A helical glutamate, flanked by a histidine and a leucine, sat in the middle of the site that this antibody Fv covered on its target, the Activator of Hsp90 ATPase homologue 1/2-like C-terminal domain-containing protein from Nitrososphaerota. Around the helix lay loops rich in prolines and charged side chains.

Target sequence: MNDLEIRKIIEIDASPETVFKALSDPEEITQWFPDQAILEPKVGGKIKFTFFTKDVEPLDRDFFPEGEIVEFVPNKKLAYTWIPMGIPDFPRTIVTWNLEKIGQNKTRVTLTHSGFIGKPHELYKEHSYGWNYFTNRLIEYCNKK

Starting antibody: VH: QVQLQESGPGLVKPSETLSLTCTVSGFNVRYGFWHWVRQAPGKGLEWLGVIFGDGETYYNTPFTSRLTISVDTSKNQFSLKLSSVTAADTAVYYCARQSELAYRHWGQGTLVTVSS VL: EIVLTQSPDFQSVTPKEKVTITCRASQSVSSRLHWYQQKPDQSPKLLIKHASQLESGIPSRFSGSGSGTDFTLTINSLEAEDAATYYCQQSGGDTYTFGQGTKLEIK

In silico complex, binder last:
Amino acid sequence: MNDLEIRKIIEIDASPETVFKALSDPEEITQWFPDQAILEPKVGGKIKFTFFTKDVEPLDRDFFPEGEIVEFVPNKKLAYTWIPMGIPDFPRTIVTWNLEKIGQNKTRVTLTHSGFIGKPHELYKEHSYGWNYFTNRLIEYCNKK
Amino acid sequence: QVQLQESGPGLVKPSETLSLTCTVSGFNVRYGFWHWVRQAPGKGLEWLGVIFGDGETYYNTPFTSRLTISVDTSKNQFSLKLSSVTAADTAVYYCARQSELAYRHWGQGTLVTVSS
Amino acid sequence: EIVLTQSPDFQSVTPKEKVTITCRASQSVSSRLHWYQQKPDQSPKLLIKHASQLESGIPSRFSGSGSGTDFTLTINSLEAEDAATYYCQQSGGDTYTFGQGTKLEIK
């Protein structure tokens, strides 16, 4: 297998509308994910996130991903490119969020982060640790609504 | 904040096993990328191998039959064992943490002499 | 194995001169090439990461350039404290390697 992909499947005790707003609204996304966010919620919209996580376990660096929304289907799907600034040779990757209603107040969320190519094992593992950390924060944020 | 410190015997007899421990503070060893590098007297730096905090290892080719790197999350340590040592294994041994793809944190180094 | 060859092996230099050290890789390492300074009886110290990114706390007289197989460390206006051995290191291959080192002495 020459390509690496991160895949997470989580279930959240909230409607797809609530979860999608947490993913796509710049003011909500900063409650669980980046410390600062530019996010234009439309195809072709920019994303620009700032993580001040240099001293936050399990994270070990500040992080500045930028990208463009490539798919935007309200309450169902959000996908954007993901290229951290300041990390040369980072491959053009894509973060994809898929939402599926599985109950009256329950959503299945599938996160896929694809496009890790070559042998950047550190970068792949760092993102895997980060997604474990932040998807837990998403669950906590949404369940309290 | 992150500090690394090597410990272990400074003298090892030929044919025995060299064993060193690196104690990590200021960072949970489970989430790091932990390397051993050595330097024979008067010589350059030589990479030995890496262990990721989840236990995955990669060893430099000449050492694959003799080298074991391990991690102990309960003690926040990682360790090196090099079997069947000879005088050629006399060196200063460094532990190092890879962060931002480079070795940003190094231990102070410990000299291990292989001698009868 | 990716072999890194530094040039020169040794250089005696005068303070305030510009010093250039090269590192050539046997295969492309993209920009995964890093530079370290080591003074006698000390651990190596990171100077430059990713070919050209200055590490925090390192004086701006140090700079790096290059990509692929050819890399350069430059010290503008050398100071006496820069007497040391300098190593390049690659993290682009399956195993990591160091250059053989370049020793700088001050006249």

Every gain, loss or lack of change described here was estimated by computation rather than measured, as was every structure. Antibody residues carry the label VH or VL and are numbered sequentially along each chain; unlabeled residues, such as that glutamate, Glu122, belong to the target. Each variant was built on and compared with the template, the best design up to that point.

## Variant 1: VH Q98L

VH Gln98, in CDR-H3, lay against Glu122 and hydrogen-bonded to it. Leucine was expected to enhance affinity greatly, and the variant became the template. It kept the packing without the bond, while VH Phe52 and VL Tyr96 came into contact with Glu122, the tyrosine supplying a hydrogen bond. The position probably suited a nonpolar side chain because a neighbor could satisfy the carboxylate.

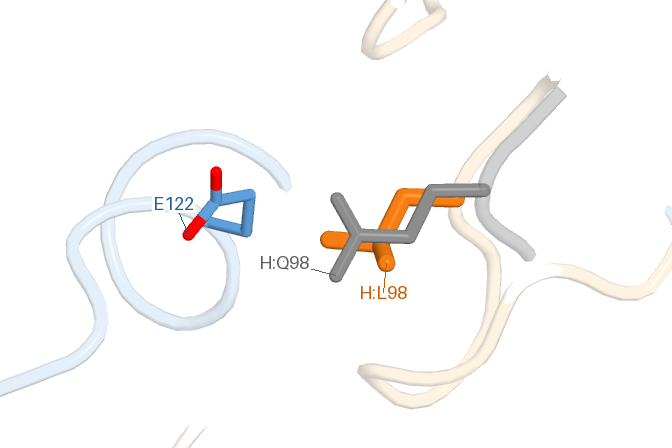
VH Q98L beside Glu122, with the old side chain in gray, the new one in orange and the target in blue. These views use one predicted model apiece and draw its polar contacts as dashes; some don't hold up in repeat predictions, and the text doesn't count them.

## Variant 2: VH F52Y

In CDR-H2, VH Phe52 rested on His121, Glu122 and Lys125. Tyrosine scored about level with the template and was not kept. It hydrogen-bonded to Glu122 but left His121, and VL Tyr96 stopped packing against Glu122, so gains and losses may have canceled.

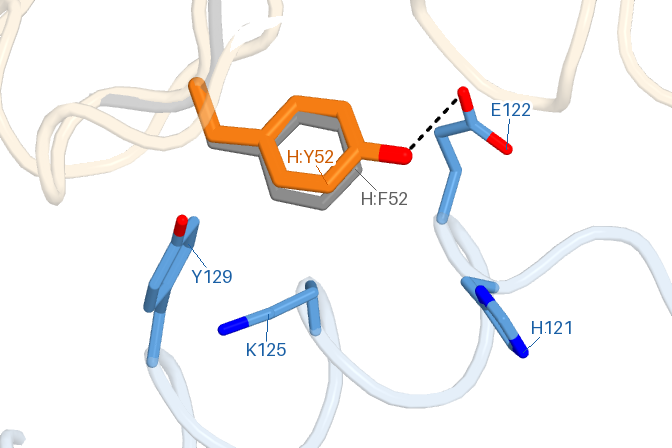
VH F52Y with His121, Glu122, Lys125 and Tyr129.

## Variant 3: VH F33S

The ring of VH Phe33, in CDR-H1, spanned the helix residues Glu122, Lys125, Glu126 and Tyr129. Serine was computed to be favorable and was carried forward. It exchanged that broad contact for a hydrogen bond to Glu122, while VH Val2 and VH Gly26 formed backbone bonds with Asp55 and Glu57, respectively. A small hydroxyl group plausibly matched this charged face better than a bulky hydrophobic ring.

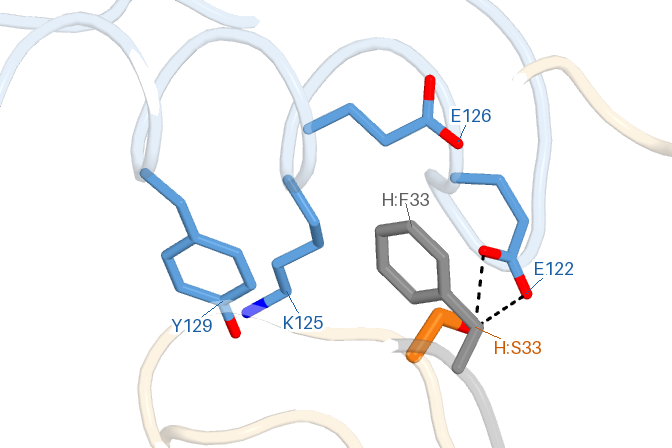
VH F33S facing Glu122, Lys125, Glu126 and Tyr129.

## Variant 4: VH S99T

VH Ser99, in CDR-H3, made a hydrogen bond to Asp60. Threonine was expected to leave affinity essentially unchanged, so the template stood. The bond survived, and the larger side chain packed against Asp60 and Arg61, apparently adding too little to matter.

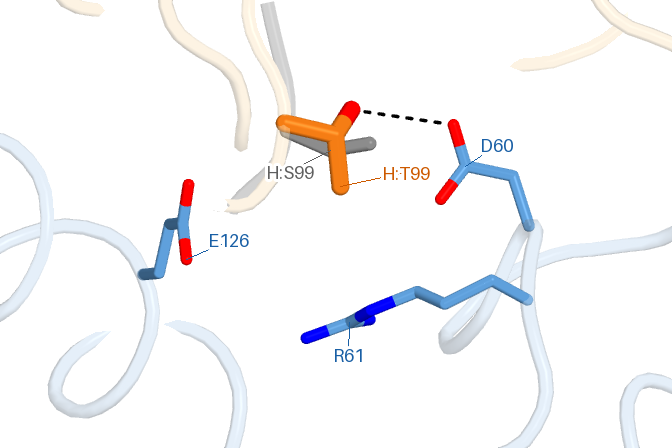
VH S99T near Asp60, Arg61 and Glu126.

## Variant 5: VH L101I

VH Leu101, also in CDR-H3, contacted Glu122 and Leu123. Its isomer scored below the template. Isoleucine retained Leu123 but touched Pro120 in place of Glu122. Branching closer to the backbone probably fitted the helix less well: equal size and similar hydrophobicity do not make side chains interchangeable.

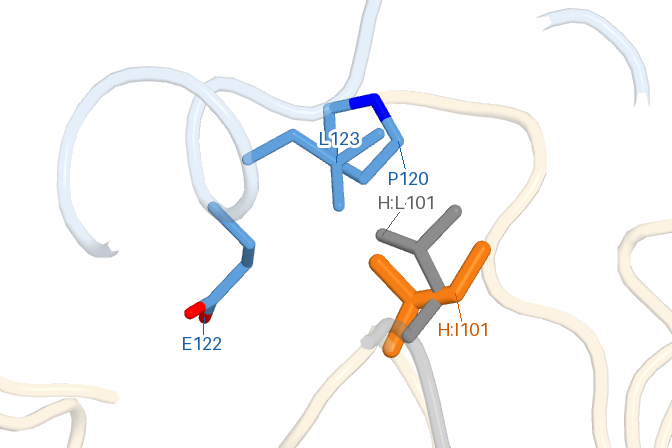
VH L101I with Pro120, Glu122 and Leu123.

## Variant 6: VH G32V + R104E

VH Gly32, in CDR-H1, only grazed Tyr129, while VH Arg104, in CDR-H3, lay against the similarly charged Arg61. The pair was computed to be unfavorable. The valine reached Glu126, the glutamate made little contact with Arg61, and the backbone bonds from VH Val2 and VH Gly26 disappeared. Losing glycine's flexibility may have outweighed any relief of charge repulsion, although neither substitution was tested alone.

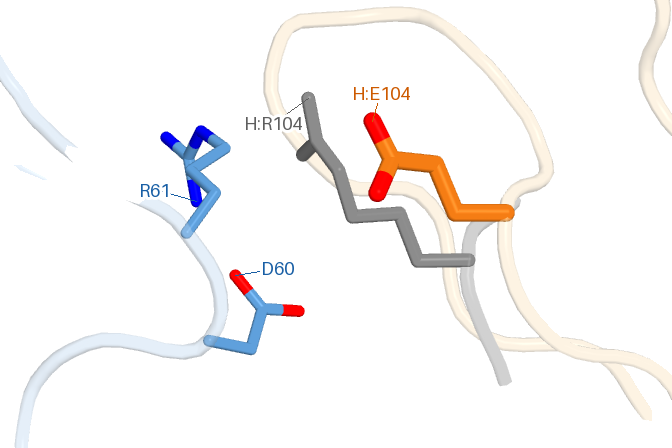
VH R104E near Asp60 and Arg61.

## Variant 7: VH D54W

VH Asp54, in CDR-H2, formed a salt bridge with Lys125 and a backbone hydrogen bond to Tyr129. Tryptophan was expected to reduce affinity sharply. It lay against both residues but made neither polar interaction, and neighboring VH Gly53 also lost its bond to Tyr129. Aromatic surface seemed a poor replacement for a paired charge here.

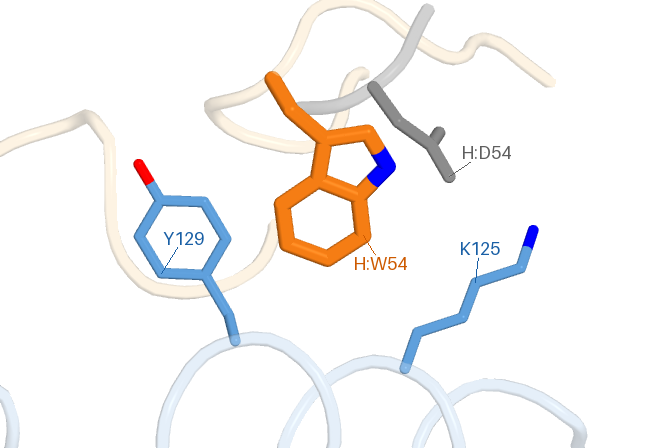
VH D54W beside Lys125 and Tyr129.

## Variant 8: VL Y96R

In this template, VL Tyr96 of CDR-L3 rested on Pro120. Arginine was computed to be roughly neutral and was not adopted. It formed a salt bridge with Glu122, which lost its hydrogen bonds from VH Ser33 and VH His35 and its contact with VH Leu101. The new bridge likely just replaced existing partners.

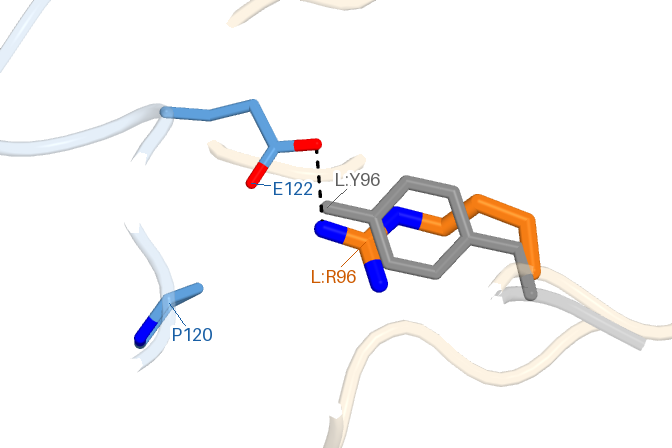
VL Y96R with Pro120 and Glu122.

## Variant 9: VH Y58F + S99L

VH Tyr58, in CDR-H2, touched Pro120, and VH Ser99 still bonded to Asp60. This variant scored above the template and replaced it. The phenylalanine extended across Lys119, Pro120 and His121, and the leucine gave up the Asp60 bond to lie against Arg61 and Glu126. Framework residue VH Trp47 also reached Pro120. Better nonpolar packing is a reasonable explanation, since even charged side chains offer hydrocarbon stems, but the credit could not be assigned to either substitution.

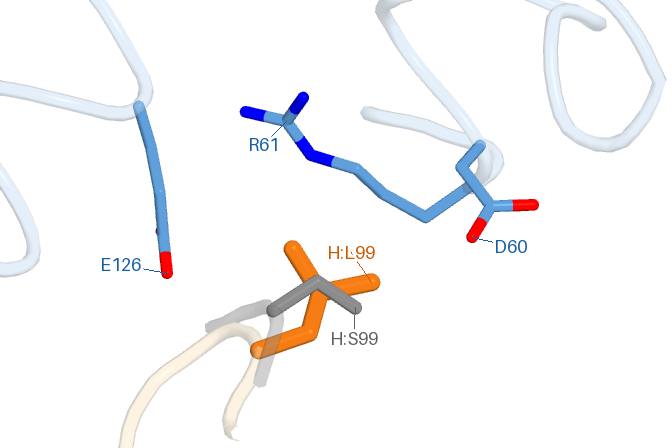
VH S99L among Asp60, Arg61 and Glu126.

## Variant 10: VH F52D + VL S30M

VH Phe52 now covered Pro120, His121, Glu122 and Lys125, while VL Ser30, in CDR-L1, touched Asp89. The combination was computed to be strongly unfavorable. The aspartate gained a salt bridge with Lys125 and a hydrogen bond to Tyr129 but abandoned Pro120 through Glu122; the methionine still touched Asp89. Loss of the ring was the likelier cause, though it was not isolated.

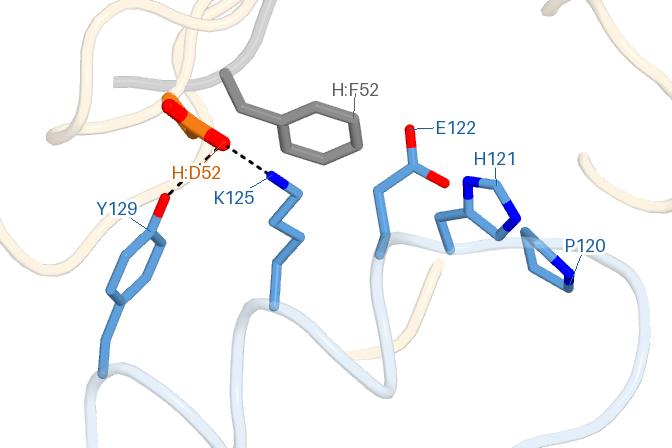
VH F52D with Pro120, His121, Glu122, Lys125 and Tyr129.

## Variant 11: VL Y96K

VL Tyr96 remained in contact with Pro120. Lysine there was expected to reduce affinity. Like arginine, it bridged to Glu122 at the expense of the VH Ser33 and VH His35 bonds. This time the contact between VH Trp47 and Pro120 also went. The earlier template had lacked that contact, which might explain why a similar trade had been neutral.

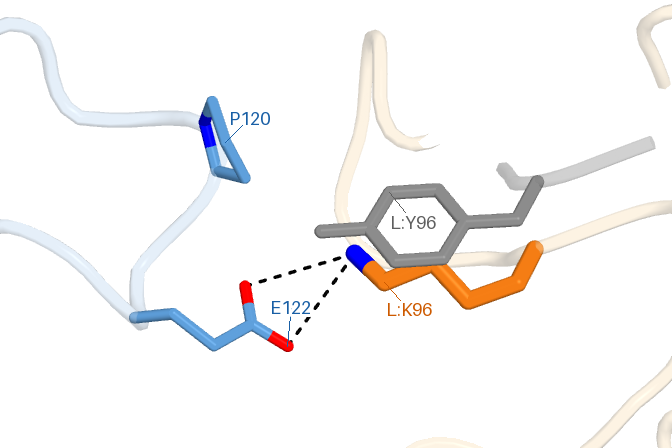
VL Y96K beside Pro120 and Glu122.

## Variant 12: VH F52Y + L99R

VH Phe52 lay over Pro120 through Glu122 and Lys125, and VH Leu99 against Arg61 and Glu126. The variant scored far below the template. The tyrosine bonded to Glu122 and the arginine formed salt bridges with Asp60 and Glu126, but VH positions 47, 50 and 52 all lost Pro120. Tyrosine's earlier neutrality cast suspicion on the arginine, which is costly to strip of water, but the template had since changed and uncovering Pro120 could also have mattered.

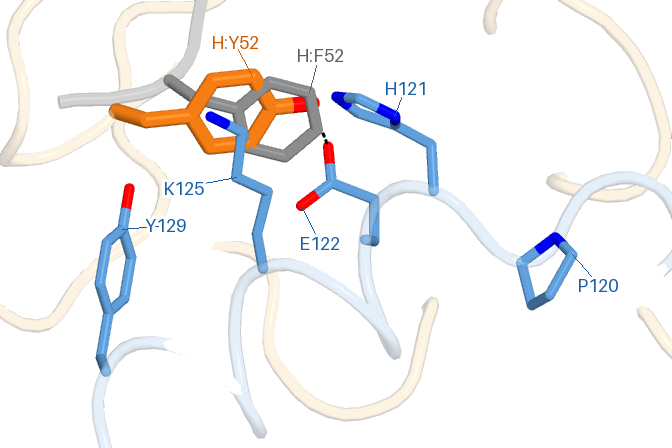
VH F52Y near Pro120, His121, Glu122, Lys125 and Tyr129.

## Variant 13: VH E100L

VH Glu100, in CDR-H3, paired its charge with Arg61, packed against that residue and Ile87, and made a backbone bond to Glu126. A large reduction in affinity was expected from leucine. The Ile87 contact and backbone bond remained, but the Arg61 interactions vanished, along with some packing elsewhere. The salt bridge therefore appeared to be important.

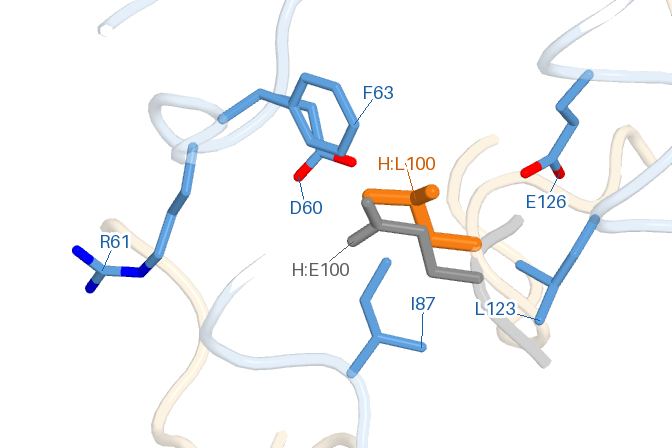
VH E100L among Asp60, Arg61, Phe63, Ile87, Leu123 and Glu126.

## Variant 14: VH F52Y + VL D94G

VH Phe52 held its contacts with Pro120 through Glu122 and Lys125, whereas VL Asp94, in CDR-L3, merely brushed Lys119 and Pro120. Together the substitutions were computed to be unfavorable. The tyrosine again bonded to Glu122 while VH positions 47, 50 and 52 left Pro120, and the glycine hardly reached Lys119. Poorer proline packing or a more flexible CDR-L3 could have been responsible.

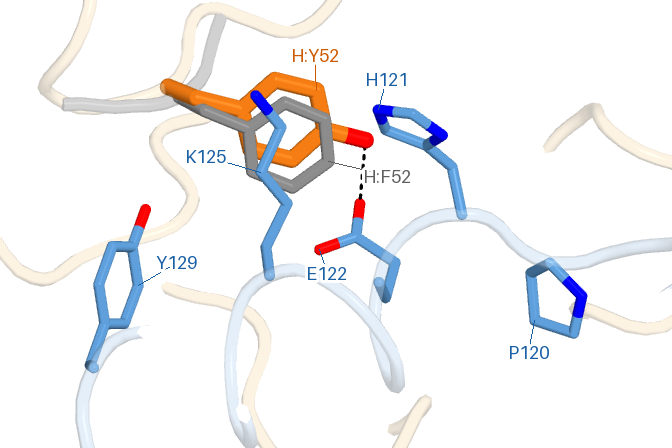
VH F52Y shown with Pro120, His121, Glu122, Lys125 and Tyr129.

## Variant 15: VL R32Y

VL Arg32, in CDR-L1, hydrogen-bonded to the backbone of Asp89. Tyrosine scored far below the template. It preserved the bond and added packing against Asp89 and Pro120, so its own contacts did not explain the result. It may have displaced VH Trp47, VH Val50 and VH Phe52, all of which lost Pro120.

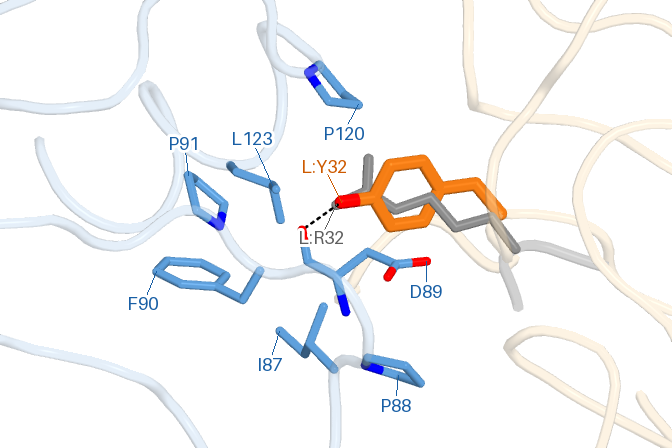
VL R32Y with Ile87, Pro88, Asp89, Phe90, Pro91, Pro120 and Leu123.

## Variant 16: VH L99W + E100K

VH Leu99 touched Arg61 and Glu126, next to the salt bridge from VH Glu100 to Arg61. Changing both was expected to reduce affinity substantially. The tryptophan kept only Glu126, while the lysine contacted Phe63 and Ile87 and bonded to the Asp62 backbone. Neither engaged Arg61. The charge reversal was a likely contributor, given VH E100L, although the bulky indole may have added to the loss.

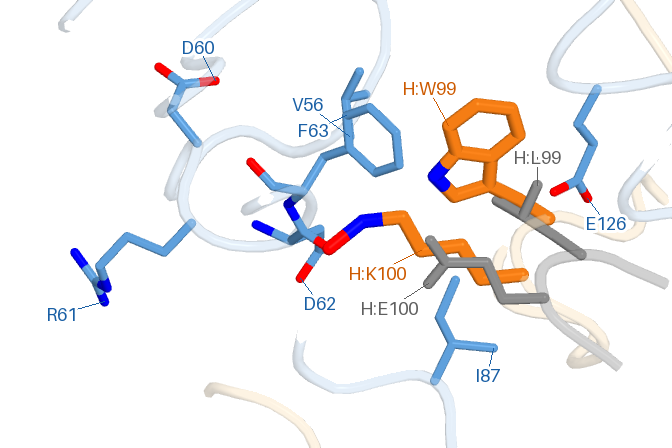
VH L99W + E100K with Val56, Asp60, Arg61, Asp62, Phe63, Ile87 and Glu126.

## Variant 17: VH L98Y + L99Y

VH Leu98 sat against Glu122, and VH Leu99 against Arg61 and Glu126. Tyrosines at both positions were computed to be highly unfavorable. The first still touched Glu122, the second exchanged Arg61 for Asp60, and CDR-H1 lost contacts with Glu57 and Asp60. One or both rings may have been too large for the neighboring loop to stay seated.

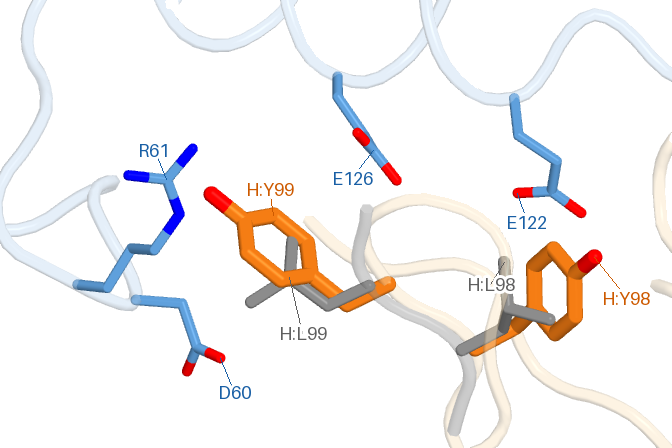
VH L98Y + L99Y near Asp60, Arg61, Glu122 and Glu126.

## The resulting antibody

The best design was variant 9, carrying VH F33S + Y58F + Q98L + S99L. Together these substitutions were expected to enhance affinity greatly over the starting antibody.

Final sequence: VH: QVQLQESGPGLVKPSETLSLTCTVSGFNVRYGSWHWVRQAPGKGLEWLGVIFGDGETFYNTPFTSRLTISVDTSKNQFSLKLSSVTAADTAVYYCARLLELAYRHWGQGTLVTVSS VL: EIVLTQSPDFQSVTPKEKVTITCRASQSVSSRLHWYQQKPDQSPKLLIKHASQLESGIPSRFSGSGSGTDFTLTINSLEAEDAATYYCQQSGGDTYTFGQGTKLEIK

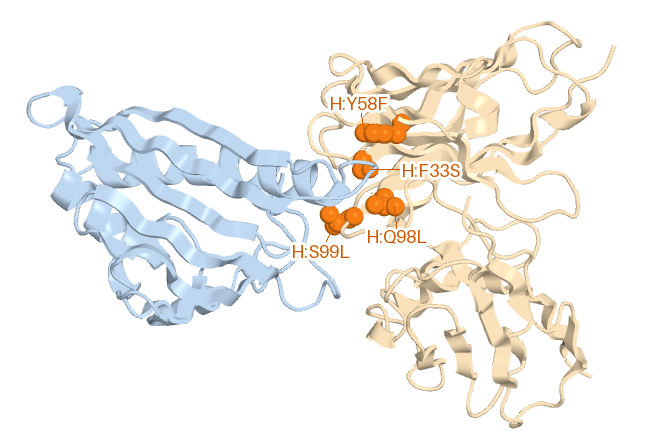
The whole complex, with the target in pale blue, the antibody in pale orange and the side chains that differ from the start as orange spheres.

At the center of this site, the predictions favored surrounding Glu122 with hydrogen bonds from VH Ser33 and VH His35 and with leucines at VH 98 and VH 101. The preferred design covered Pro120 with VH Trp47, VH Val50, VH Phe52, VH Phe58 and VL Tyr96, and placed VH Leu99 against Arg61 and Glu126, though VH Phe58 and VH Leu99 were introduced only as a pair. Acidic side chains were favored at VH 54, opposite Lys125, and at VH 100, opposite Arg61, as was arginine at VL 32, beside Asp89.

The predictions disfavored hydrophobic replacements for those acids, isoleucine at VH 101, tyrosine at VL 32, and combinations that removed the ring at VH 52 or put large side chains at VH 98 and VH 99. New salt bridges brought no predicted benefit when they displaced existing hydrogen bonds or the packing around Pro120.